The target is a cupin type-2 domain-containing protein from Pseudomonadota.

Target sequence: MAAAGPGADEHAPIKVTKAGSAASAAGPASYFTGTVRIDAPFQSDAPARVGGATVTFEPGARTAWHTHPLGQTLIVTAGAGRVQEWGKPAQEIRPGDIVWIPPGVKHWHGANATVAMSHIAIAEAVDGSPVTWLEQVSDAQYQGN

Starting binder sequence: SEEERKARIKYKKQLKGVEEIMAKVLPVDLTGLPKEEKEKGLEIAEGILIAVQQLHFDAFWTWLRTGSKEAKKFADELEPYIEKLTEKMKAR

Folding the sequences together gives this model.
Amino acid sequence: MAAAGPGADEHAPIKVTKAGSAASAAGPASYFTGTVRIDAPFQSDAPARVGGATVTFEPGARTAWHTHPLGQTLIVTAGAGRVQEWGKPAQEIRPGDIVWIPPGVKHWHGANATVAMSHIAIAEAVDGSPVTWLEQVSDAQYQGN
Amino acid sequence: SEEERKARIKYKKQLKGVEEIMAKVLPVDLTGLPKEEKEKGLEIAEGILIAVQQLHFDAFWTWLRTGSKEAKKFADELEPYIEKLTEKMKAR
């Protein structure tokens, strides 16, 4: 007689998080310059380690310099933005663009000087952390100086 | 809940560690030190700032995803230290 096990369909249910159901948060001043909103946060259940959010930048707003241990994907959804690797020229990004930032690459992203920008950010965590935050991007750095 | 109780214990321990480090670091006046000593002190303060920012981001993210009141409290408690360390870094 085989021991009875759980039924074939035992799993966590498929979860739909409705648009607008999560509270919006201001981006912490420690990690951003300018006005930033963080919306629609998500995080997978273990064993997956992927999480992210929609991030909206007012003109001139941007992240601090930072790295991701397993890289970061940005999906631009509105407006006009910039992404820059340390030591290289900034690149303009527009709705529909997909940005891949490789592991360990020091970079920043945000809106351009005149147009707001929104993107989805997606990253995976190592030991519970998806990011290492570094120094703020100065106005001179932002402007290309 | 049991999750919030475990979080409270963890965050209180982490906050105590931050308070002890800040008591040693914040009073040190780096102005007037020889260049090499000033640069070393700024490197140490920057390393501590990065570590405190990691704790803050983890707590902020936990609160944003889960609504954890203990995580929000801890993030708020760390913000003054981040401000003071950031201000110290501007004294170069």

All the structures and binding effects described here are predicted by computation, and none has been measured.

## Mutant 1: p.Ile82Thr

The starting design is the first baseline. Its Ile82, on helix 3, only grazes the target's Ser30. What does a smaller, polar threonine do here?

Result: Predicted binding is weaker. Thr82 brushes target Ser30 and Tyr31, while binder Gln54, Phe57 and Leu64 lose contacts with target Thr132, Trp133 and Ile38, respectively. Isoleucine may help hold the binding helix in position.

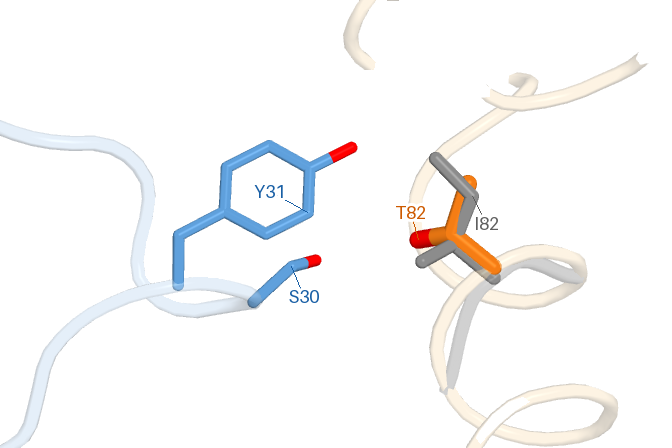
The p.Ile82Thr change, with the old side chain in gray, the new one in orange and target Ser30 and Tyr31 in blue. The close-ups each come from a single predicted structure, whose polar contacts are dashed; the text counts only contacts that most of the models share.

## Mutant 2: p.His56Phe

On binder helix 2, His56 rests against target Pro28 and Tyr31 and hydrogen-bonds to that tyrosine. How does a nonpolar phenylalanine ring compare?

Result: Predicted binding is greatly reduced. Phe56 keeps the packing but cannot form the hydrogen bond. Other contacts rearrange, with binder Gln53 leaving target Tyr31 for Trp133. A larger ring without polar atoms seems a poor match for this spot.

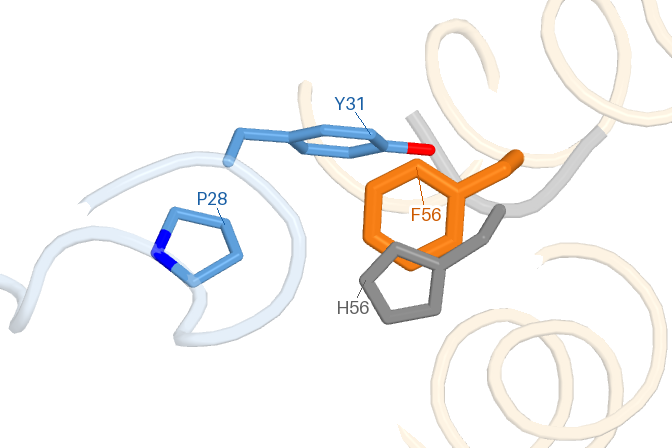
The p.His56Phe change beside target Pro28 and Tyr31.

## Mutant 3: p.His56Tyr

Tyrosine offers both a ring and a hydrogen-bonding group. Can it take over from the binder's His56 against target Pro28 and Tyr31?

Result: This mutant is far less likely to bind, by the model. No reliable bound arrangement emerges, so its contacts cannot be read. Tyrosine may simply be too long and rigid for the space.

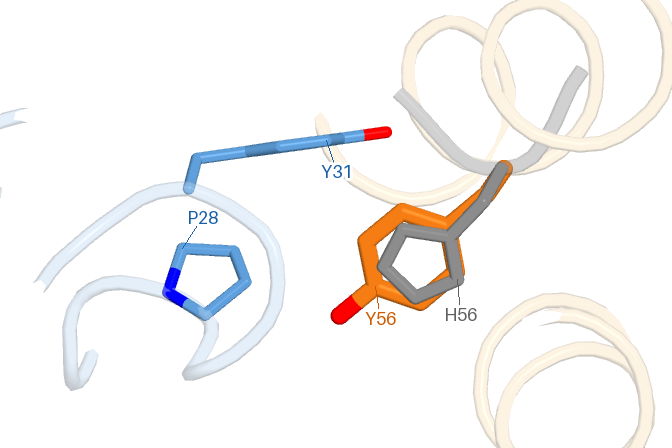
The p.His56Tyr change with target Pro28 and Tyr31.

## Mutant 4: p.Leu64Trp

Leu64, farther along binder helix 2, makes nonpolar contact with target Ile38 and Pro41. What happens with a much larger tryptophan?

Result: The change is predicted to be harmful. Trp64 keeps those partners, reaches target Ala25, Asp39 and Ala53, and hydrogen-bonds to the backbone of Ala23. However, binder Phe57 loses its hold on target Tyr31 and Trp133. The added bulk probably gains local contact at the expense of the fit elsewhere.

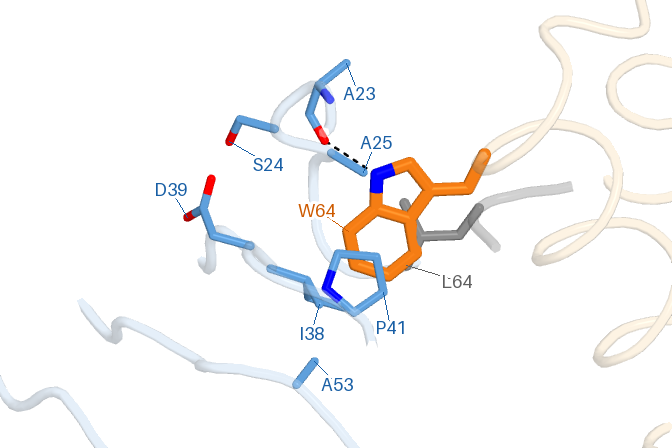
The p.Leu64Trp change among target Ala23, Ser24, Ala25, Ile38, Asp39, Pro41 and Ala53.

## Mutant 5: p.His56Trp

Like histidine, tryptophan has a ring nitrogen that can donate a hydrogen bond. Can it fill the role of binder His56 at target Pro28 and Tyr31?

Result: The mutant is expected to be a much weaker binder. Trp56 lies against both residues without the hydrogen bond. Binder Gln53 gains contact with target Trp133, but the backbones of binder Gln53 and Phe57 lose their bonds to target Tyr31. The double ring likely disturbs how that tyrosine sits.

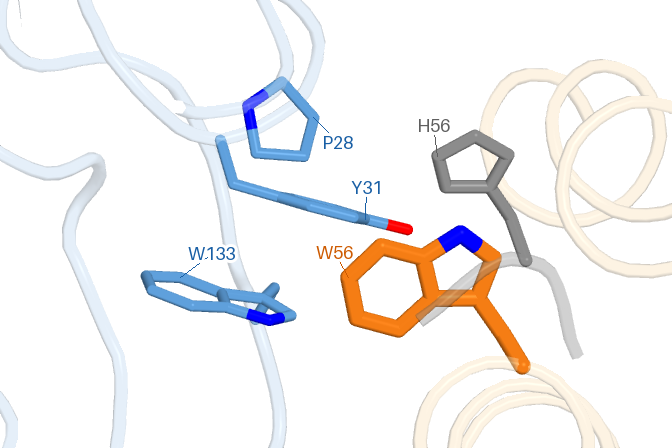
The p.His56Trp change near target Pro28, Tyr31 and Trp133.

## Mutant 6: p.Phe60Asp

Phe60, on binder helix 2, covers target Ala25, Pro28 and Ile38. How does a short, negatively charged aspartate fare in its place?

Result: Predicted binding is much weaker, and the model cannot place the binder with confidence. The likely cost is twofold: a nonpolar patch loses its cover, and burying a charge there would strip it of water with nothing in return.

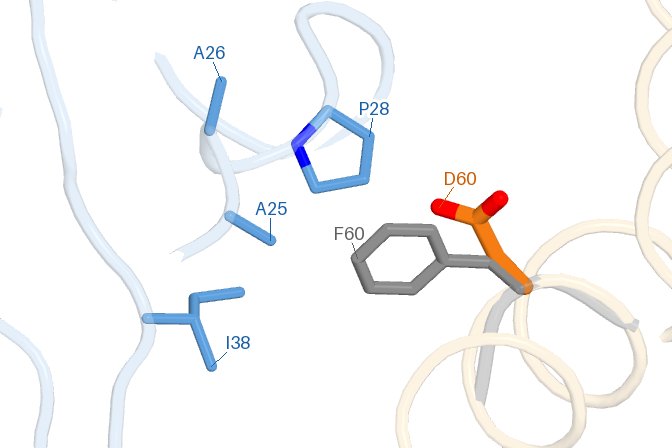
The p.Phe60Asp change with target Ala25, Ala26, Pro28 and Ile38.

## Mutant 7: p.Asp58Asn

Asp58, on binder helix 2, makes only glancing contact with target Gly128. Asparagine has nearly the same shape but no charge. Does that difference matter?

Result: Predicted binding is improved, and this mutant becomes the baseline. Asn58 hydrogen-bonds to the backbone of Gly128. Binder Arg65 also gains contact with target Pro41, while binder Phe57 loses its backbone bond to target Tyr31. The benefit could come from removing a negative charge near the target's backbone, with or without help from the new bond.

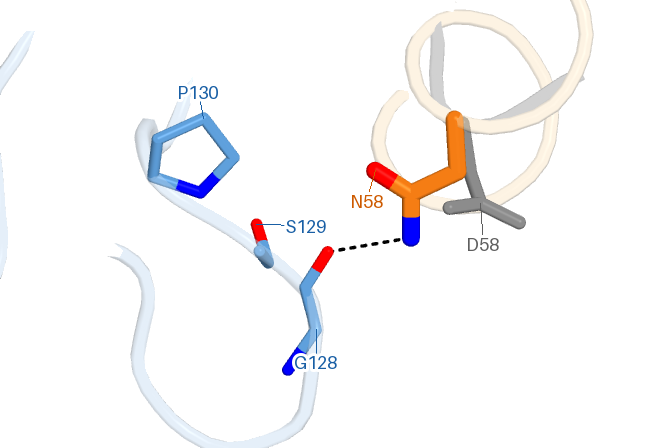
The p.Asp58Asn change beside target Gly128, Ser129 and Pro130.

## Mutant 8: p.Phe57Met

Phe57, on binder helix 2, nestles among target Tyr31, Pro130, Val131 and Trp133. Can flexible, nonpolar methionine do the same job?

Result: The model makes this mutant less likely to bind. Met57 retains only Tyr31 as a partner, and binder Leu64 slips off target Ile38. A broad, flat ring probably spans these residues better than a slender chain.

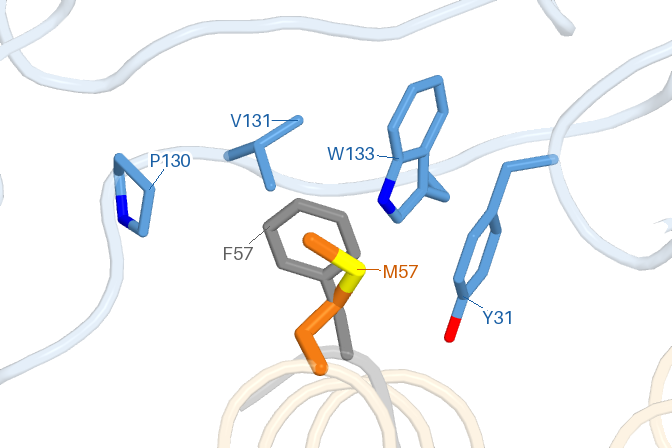
The p.Phe57Met change among target Tyr31, Pro130, Val131 and Trp133.

## Mutant 9: p.Arg65Ser

The long side chain of Arg65, on binder helix 2, lies along target Pro41 and Gln43. What follows from shortening it to serine?

Result: Predicted binding is essentially unchanged, and the baseline keeps arginine. Ser65 makes no lasting contact with the target, which suggests that arginine's contacts contribute little.

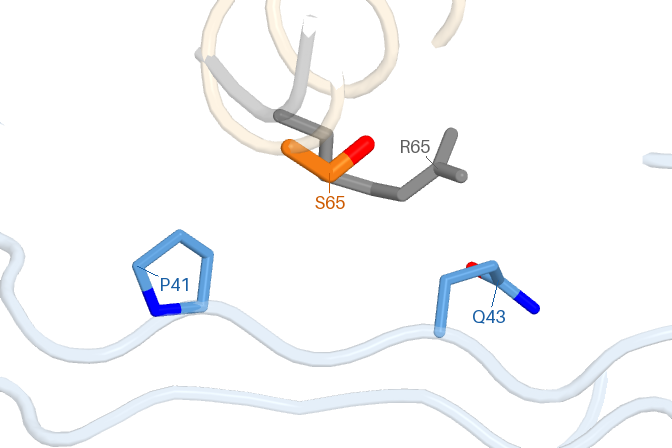
The p.Arg65Ser change with target Pro41 and Gln43.

## Mutant 10: p.Gln53Lys

Gln53, on binder helix 2, leans on target Tyr31 and hydrogen-bonds to it through its own backbone. What does a longer, positively charged lysine do?

Result: Predicted binding is stronger, so the change joins p.Asp58Asn in the baseline. Lys53 keeps the Tyr31 contacts and adds a hydrogen bond to the backbone of target Leu134. Binder Gln54 now bonds to target Ser129, and binder Phe57 regains its backbone bond to Tyr31. Lysine's reach plausibly lets it link the target's Tyr31 loop with the strand carrying Leu134.

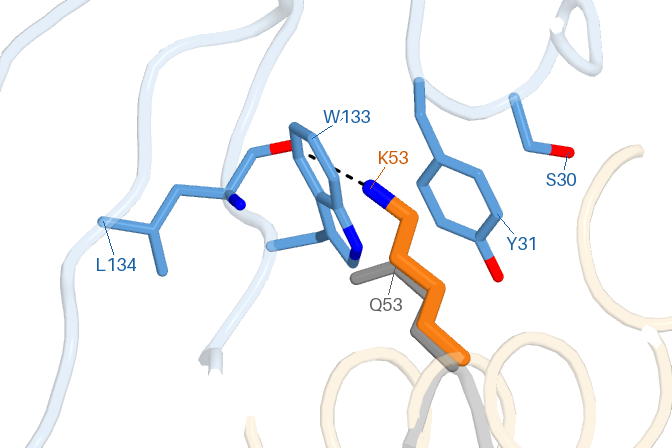
The p.Gln53Lys change near target Ser30, Tyr31, Trp133 and Leu134.

## Mutant 11: p.Leu64Met

Binder Leu64 sits against target Ile38 and Pro41. How does methionine, similar in volume but unbranched, compare?

Result: The swap is predicted to be harmless, with no clear gain, so leucine stays. Met64 holds both partners and also reaches target Ala25. This position seems to accept a medium-sized nonpolar side chain more easily than tryptophan's rigid bulk.

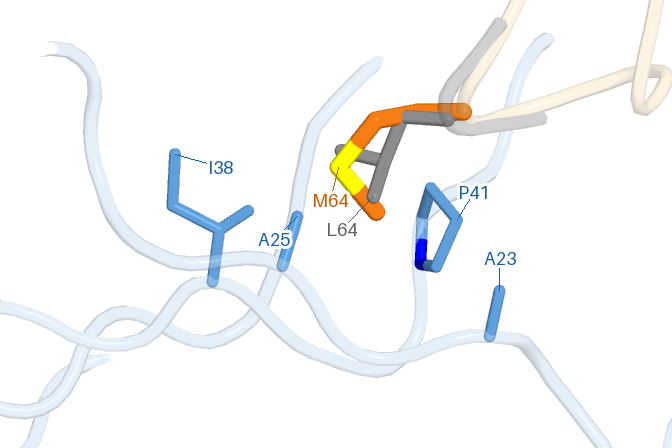
The p.Leu64Met change among target Ala23, Ala25, Ile38 and Pro41.

## Mutant 12: p.Gln54Asp

In the current baseline, Gln54 on helix 2 hydrogen-bonds to target Ser129. What if it becomes a shorter, acidic aspartate?

Result: Predicted binding stays about the same, and the change is not carried forward. Asp54 also bonds to Ser129. A polar partner may be why aspartate is tolerated here, in contrast to the nonpolar surroundings of binder position 60.

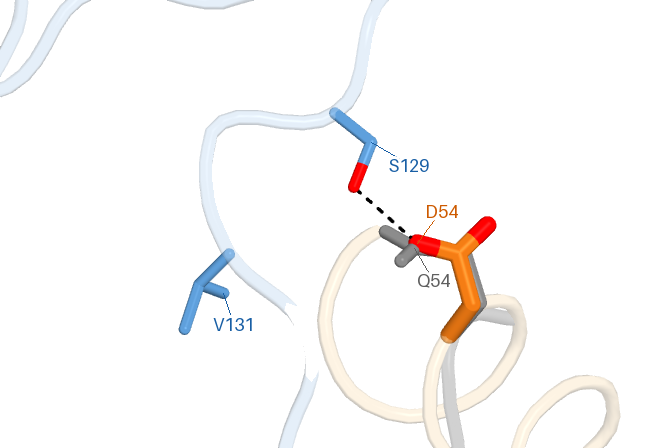
The p.Gln54Asp change beside target Ser129 and Val131.

## Mutant 13: p.His56Lys

Binder His56 still touches target Pro28 and Tyr31, with a hydrogen bond to the latter. What happens with lysine, which has no ring?

Result: By the model, this mutant is about as likely to bind as the baseline, which keeps histidine. Lys56 lies against target Ser30 and Tyr31 and hydrogen-bonds to Ser30. Neither a ring nor the specific bond to Tyr31 appears essential if a flexible side chain finds another polar partner.

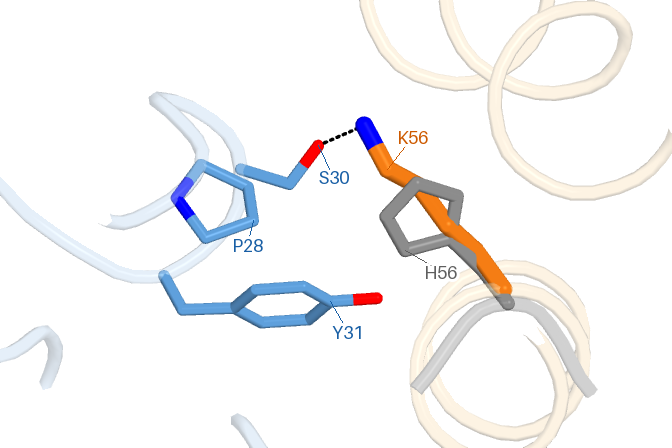
The p.His56Lys change with target Pro28, Ser30 and Tyr31.

## Mutant 14: p.Phe57Val

Binder Phe57 contacts target Tyr31, Pro130, Val131 and Trp133, and its backbone bonds to Tyr31. How does compact, branched valine perform here?

Result: Predicted binding is reduced. Val57 keeps the Tyr31 and Trp133 contacts but misses Pro130 and Val131, and binder Leu64 again loses target Ile38. As with methionine, being nonpolar seems insufficient without phenylalanine's size and shape.

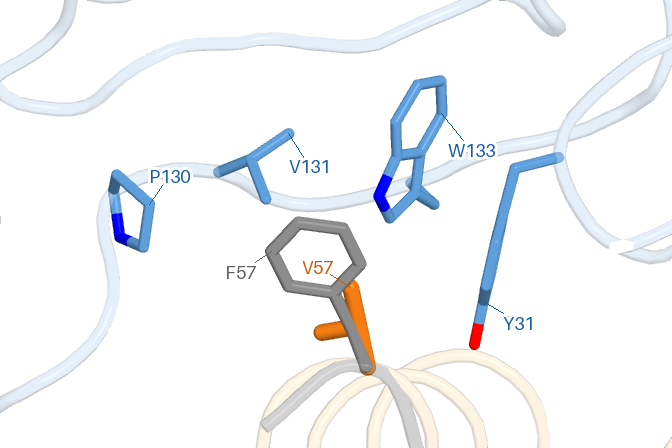
The p.Phe57Val change among target Tyr31, Pro130, Val131 and Trp133.

## Mutant 15: p.Asn58His

In this baseline, binder Asn58 only skims target Gly128. Does a larger, mostly uncharged histidine make a difference?

Result: The change is predicted to be roughly neutral, and asparagine remains. His58 touches Gly128 just as lightly, suggesting that the exact shape of this side chain matters little.

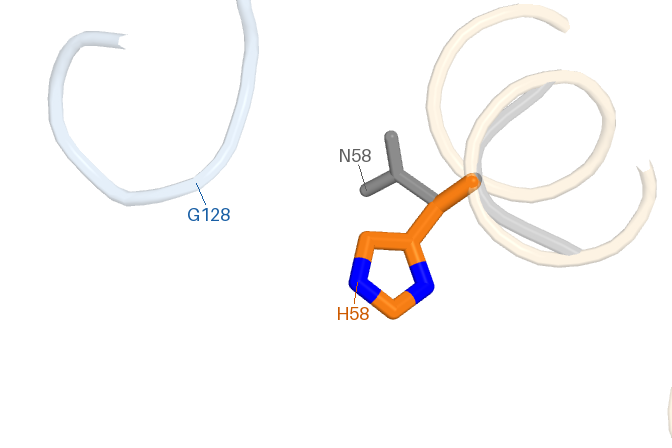
The p.Asn58His change beside target Gly128.

## Mutant 16: p.Ile82His

From helix 3, binder Ile82 now makes faint contact with target Ser30 and Tyr31. What does a polar histidine ring do there?

Result: The model predicts that the change is very harmful. His82 presses against Ser30, which does not explain so large a drop. Since threonine also weakens predicted binding, isoleucine's nonpolar bulk may support the binder's own structure at the edge of the interface.

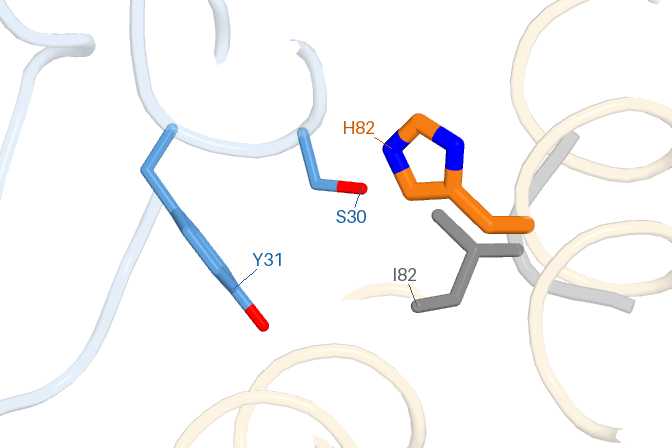
The p.Ile82His change near target Ser30 and Tyr31.

## Mutant 17: p.His56Phe

With Lys53 and Asn58 in the binder, His56 has the same packing against target Pro28 and Tyr31 and the same bond to Tyr31. How does phenylalanine fare in this setting?

Result: This mutant is expected to be a weaker binder, though the gap to its baseline is smaller than for mutant 2. Phe56 again keeps the packing and loses the hydrogen bond. This time the other contacts hold, which may soften the penalty.

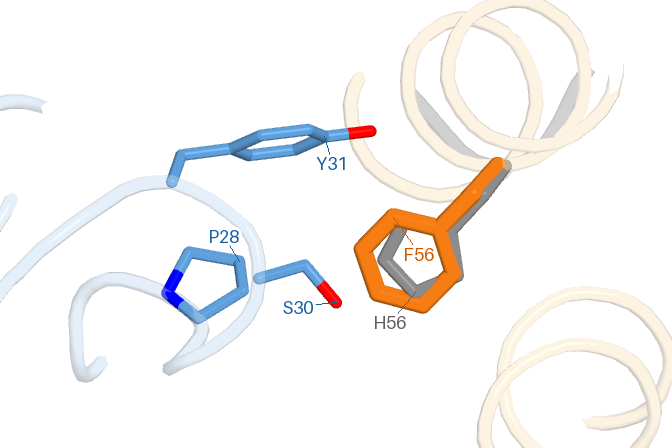
The p.His56Phe change with target Pro28, Ser30 and Tyr31.

## Mutant 18: p.Asn58Gly

Binder Asn58 is just within reach of target Gly128. What happens when glycine removes the side chain altogether?

Result: Predicted binding is about unchanged, and the baseline keeps Asn58. Gly58 has no stable contact with the target. With asparagine, histidine and glycine all comparable, the gain in mutant 7 probably owes more to losing aspartate's charge than to forming a hydrogen bond.

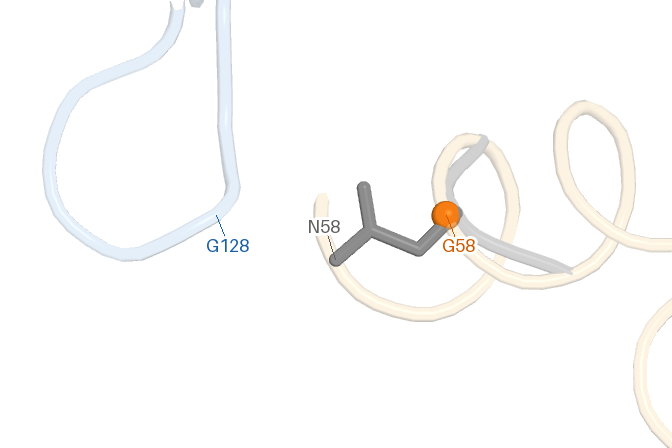
The p.Asn58Gly change beside target Gly128.

## Mutant 19: p.Gln54Lys

Binder Gln54 forms a hydrogen bond with target Ser129. What is the effect of a long, positively charged lysine here?

Result: The change is predicted to be helpful and enters the baseline. Lys54 gives up that bond and only brushes target Ser129, Val131 and Thr132, while binder Asn58 recovers its bond to the backbone of target Gly128. These contacts do not clearly explain the gain, though a longer-range effect of the charge is possible.

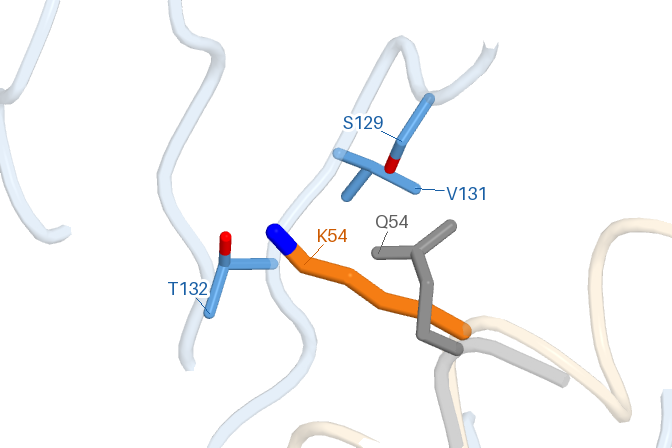
The p.Gln54Lys change near target Ser129, Val131 and Thr132.

## What this target wants from a binder

The best design in the series is mutant 19, which combines p.Gln53Lys, p.Gln54Lys and p.Asp58Asn. Its predicted binding is much stronger than that of the starting design, and its interface is modelled with confidence.

Final binder sequence: SEEERKARIKYKKQLKGVEEIMAKVLPVDLTGLPKEEKEKGLEIAEGILIAVKKLHFNAFWTWLRTGSKEAKKFADELEPYIEKLTEKMKAR

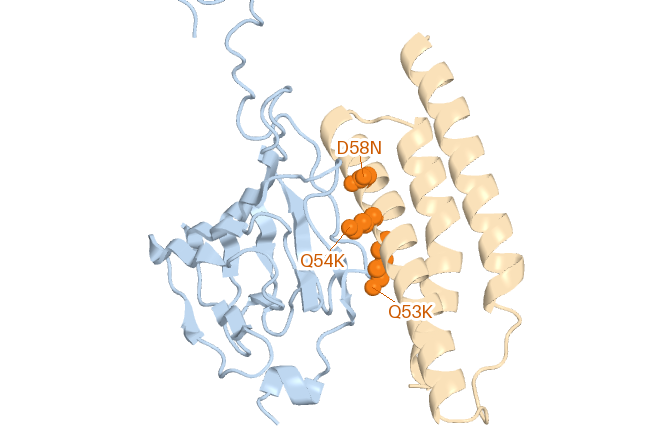
The final complex, with the target in pale blue, the binder in pale orange and the side chains that differ from the start as orange spheres.

The predictions favor an interface carried by binder helix 2, with phenylalanines at its center. Phe57 spans target Tyr31, Pro130, Val131 and Trp133, while Phe60 covers target Pro28 and Ile38. Binder position 64 suits leucine or methionine against target Ile38 and Pro41. Binder Ile50, Trp61 and Trp63 also make contact, but no mutant tests their importance.

Around this nonpolar center, the model prefers polar side chains on the binder: lysine at 53 to reach the backbone of target Leu134, lysine at 54, and histidine or lysine at 56 to hydrogen-bond with the target's Tyr31 loop. Position 58 accepts asparagine, histidine or glycine, and position 65 takes serine about as well as arginine.

The choices predicted to weaken binding are aromatic rings larger than histidine at 56, methionine or valine at 57, aspartate at 58 and especially at 60, and tryptophan at 64. The predictions also favor keeping binder Ile82 over either polar replacement, even though it hardly meets the target.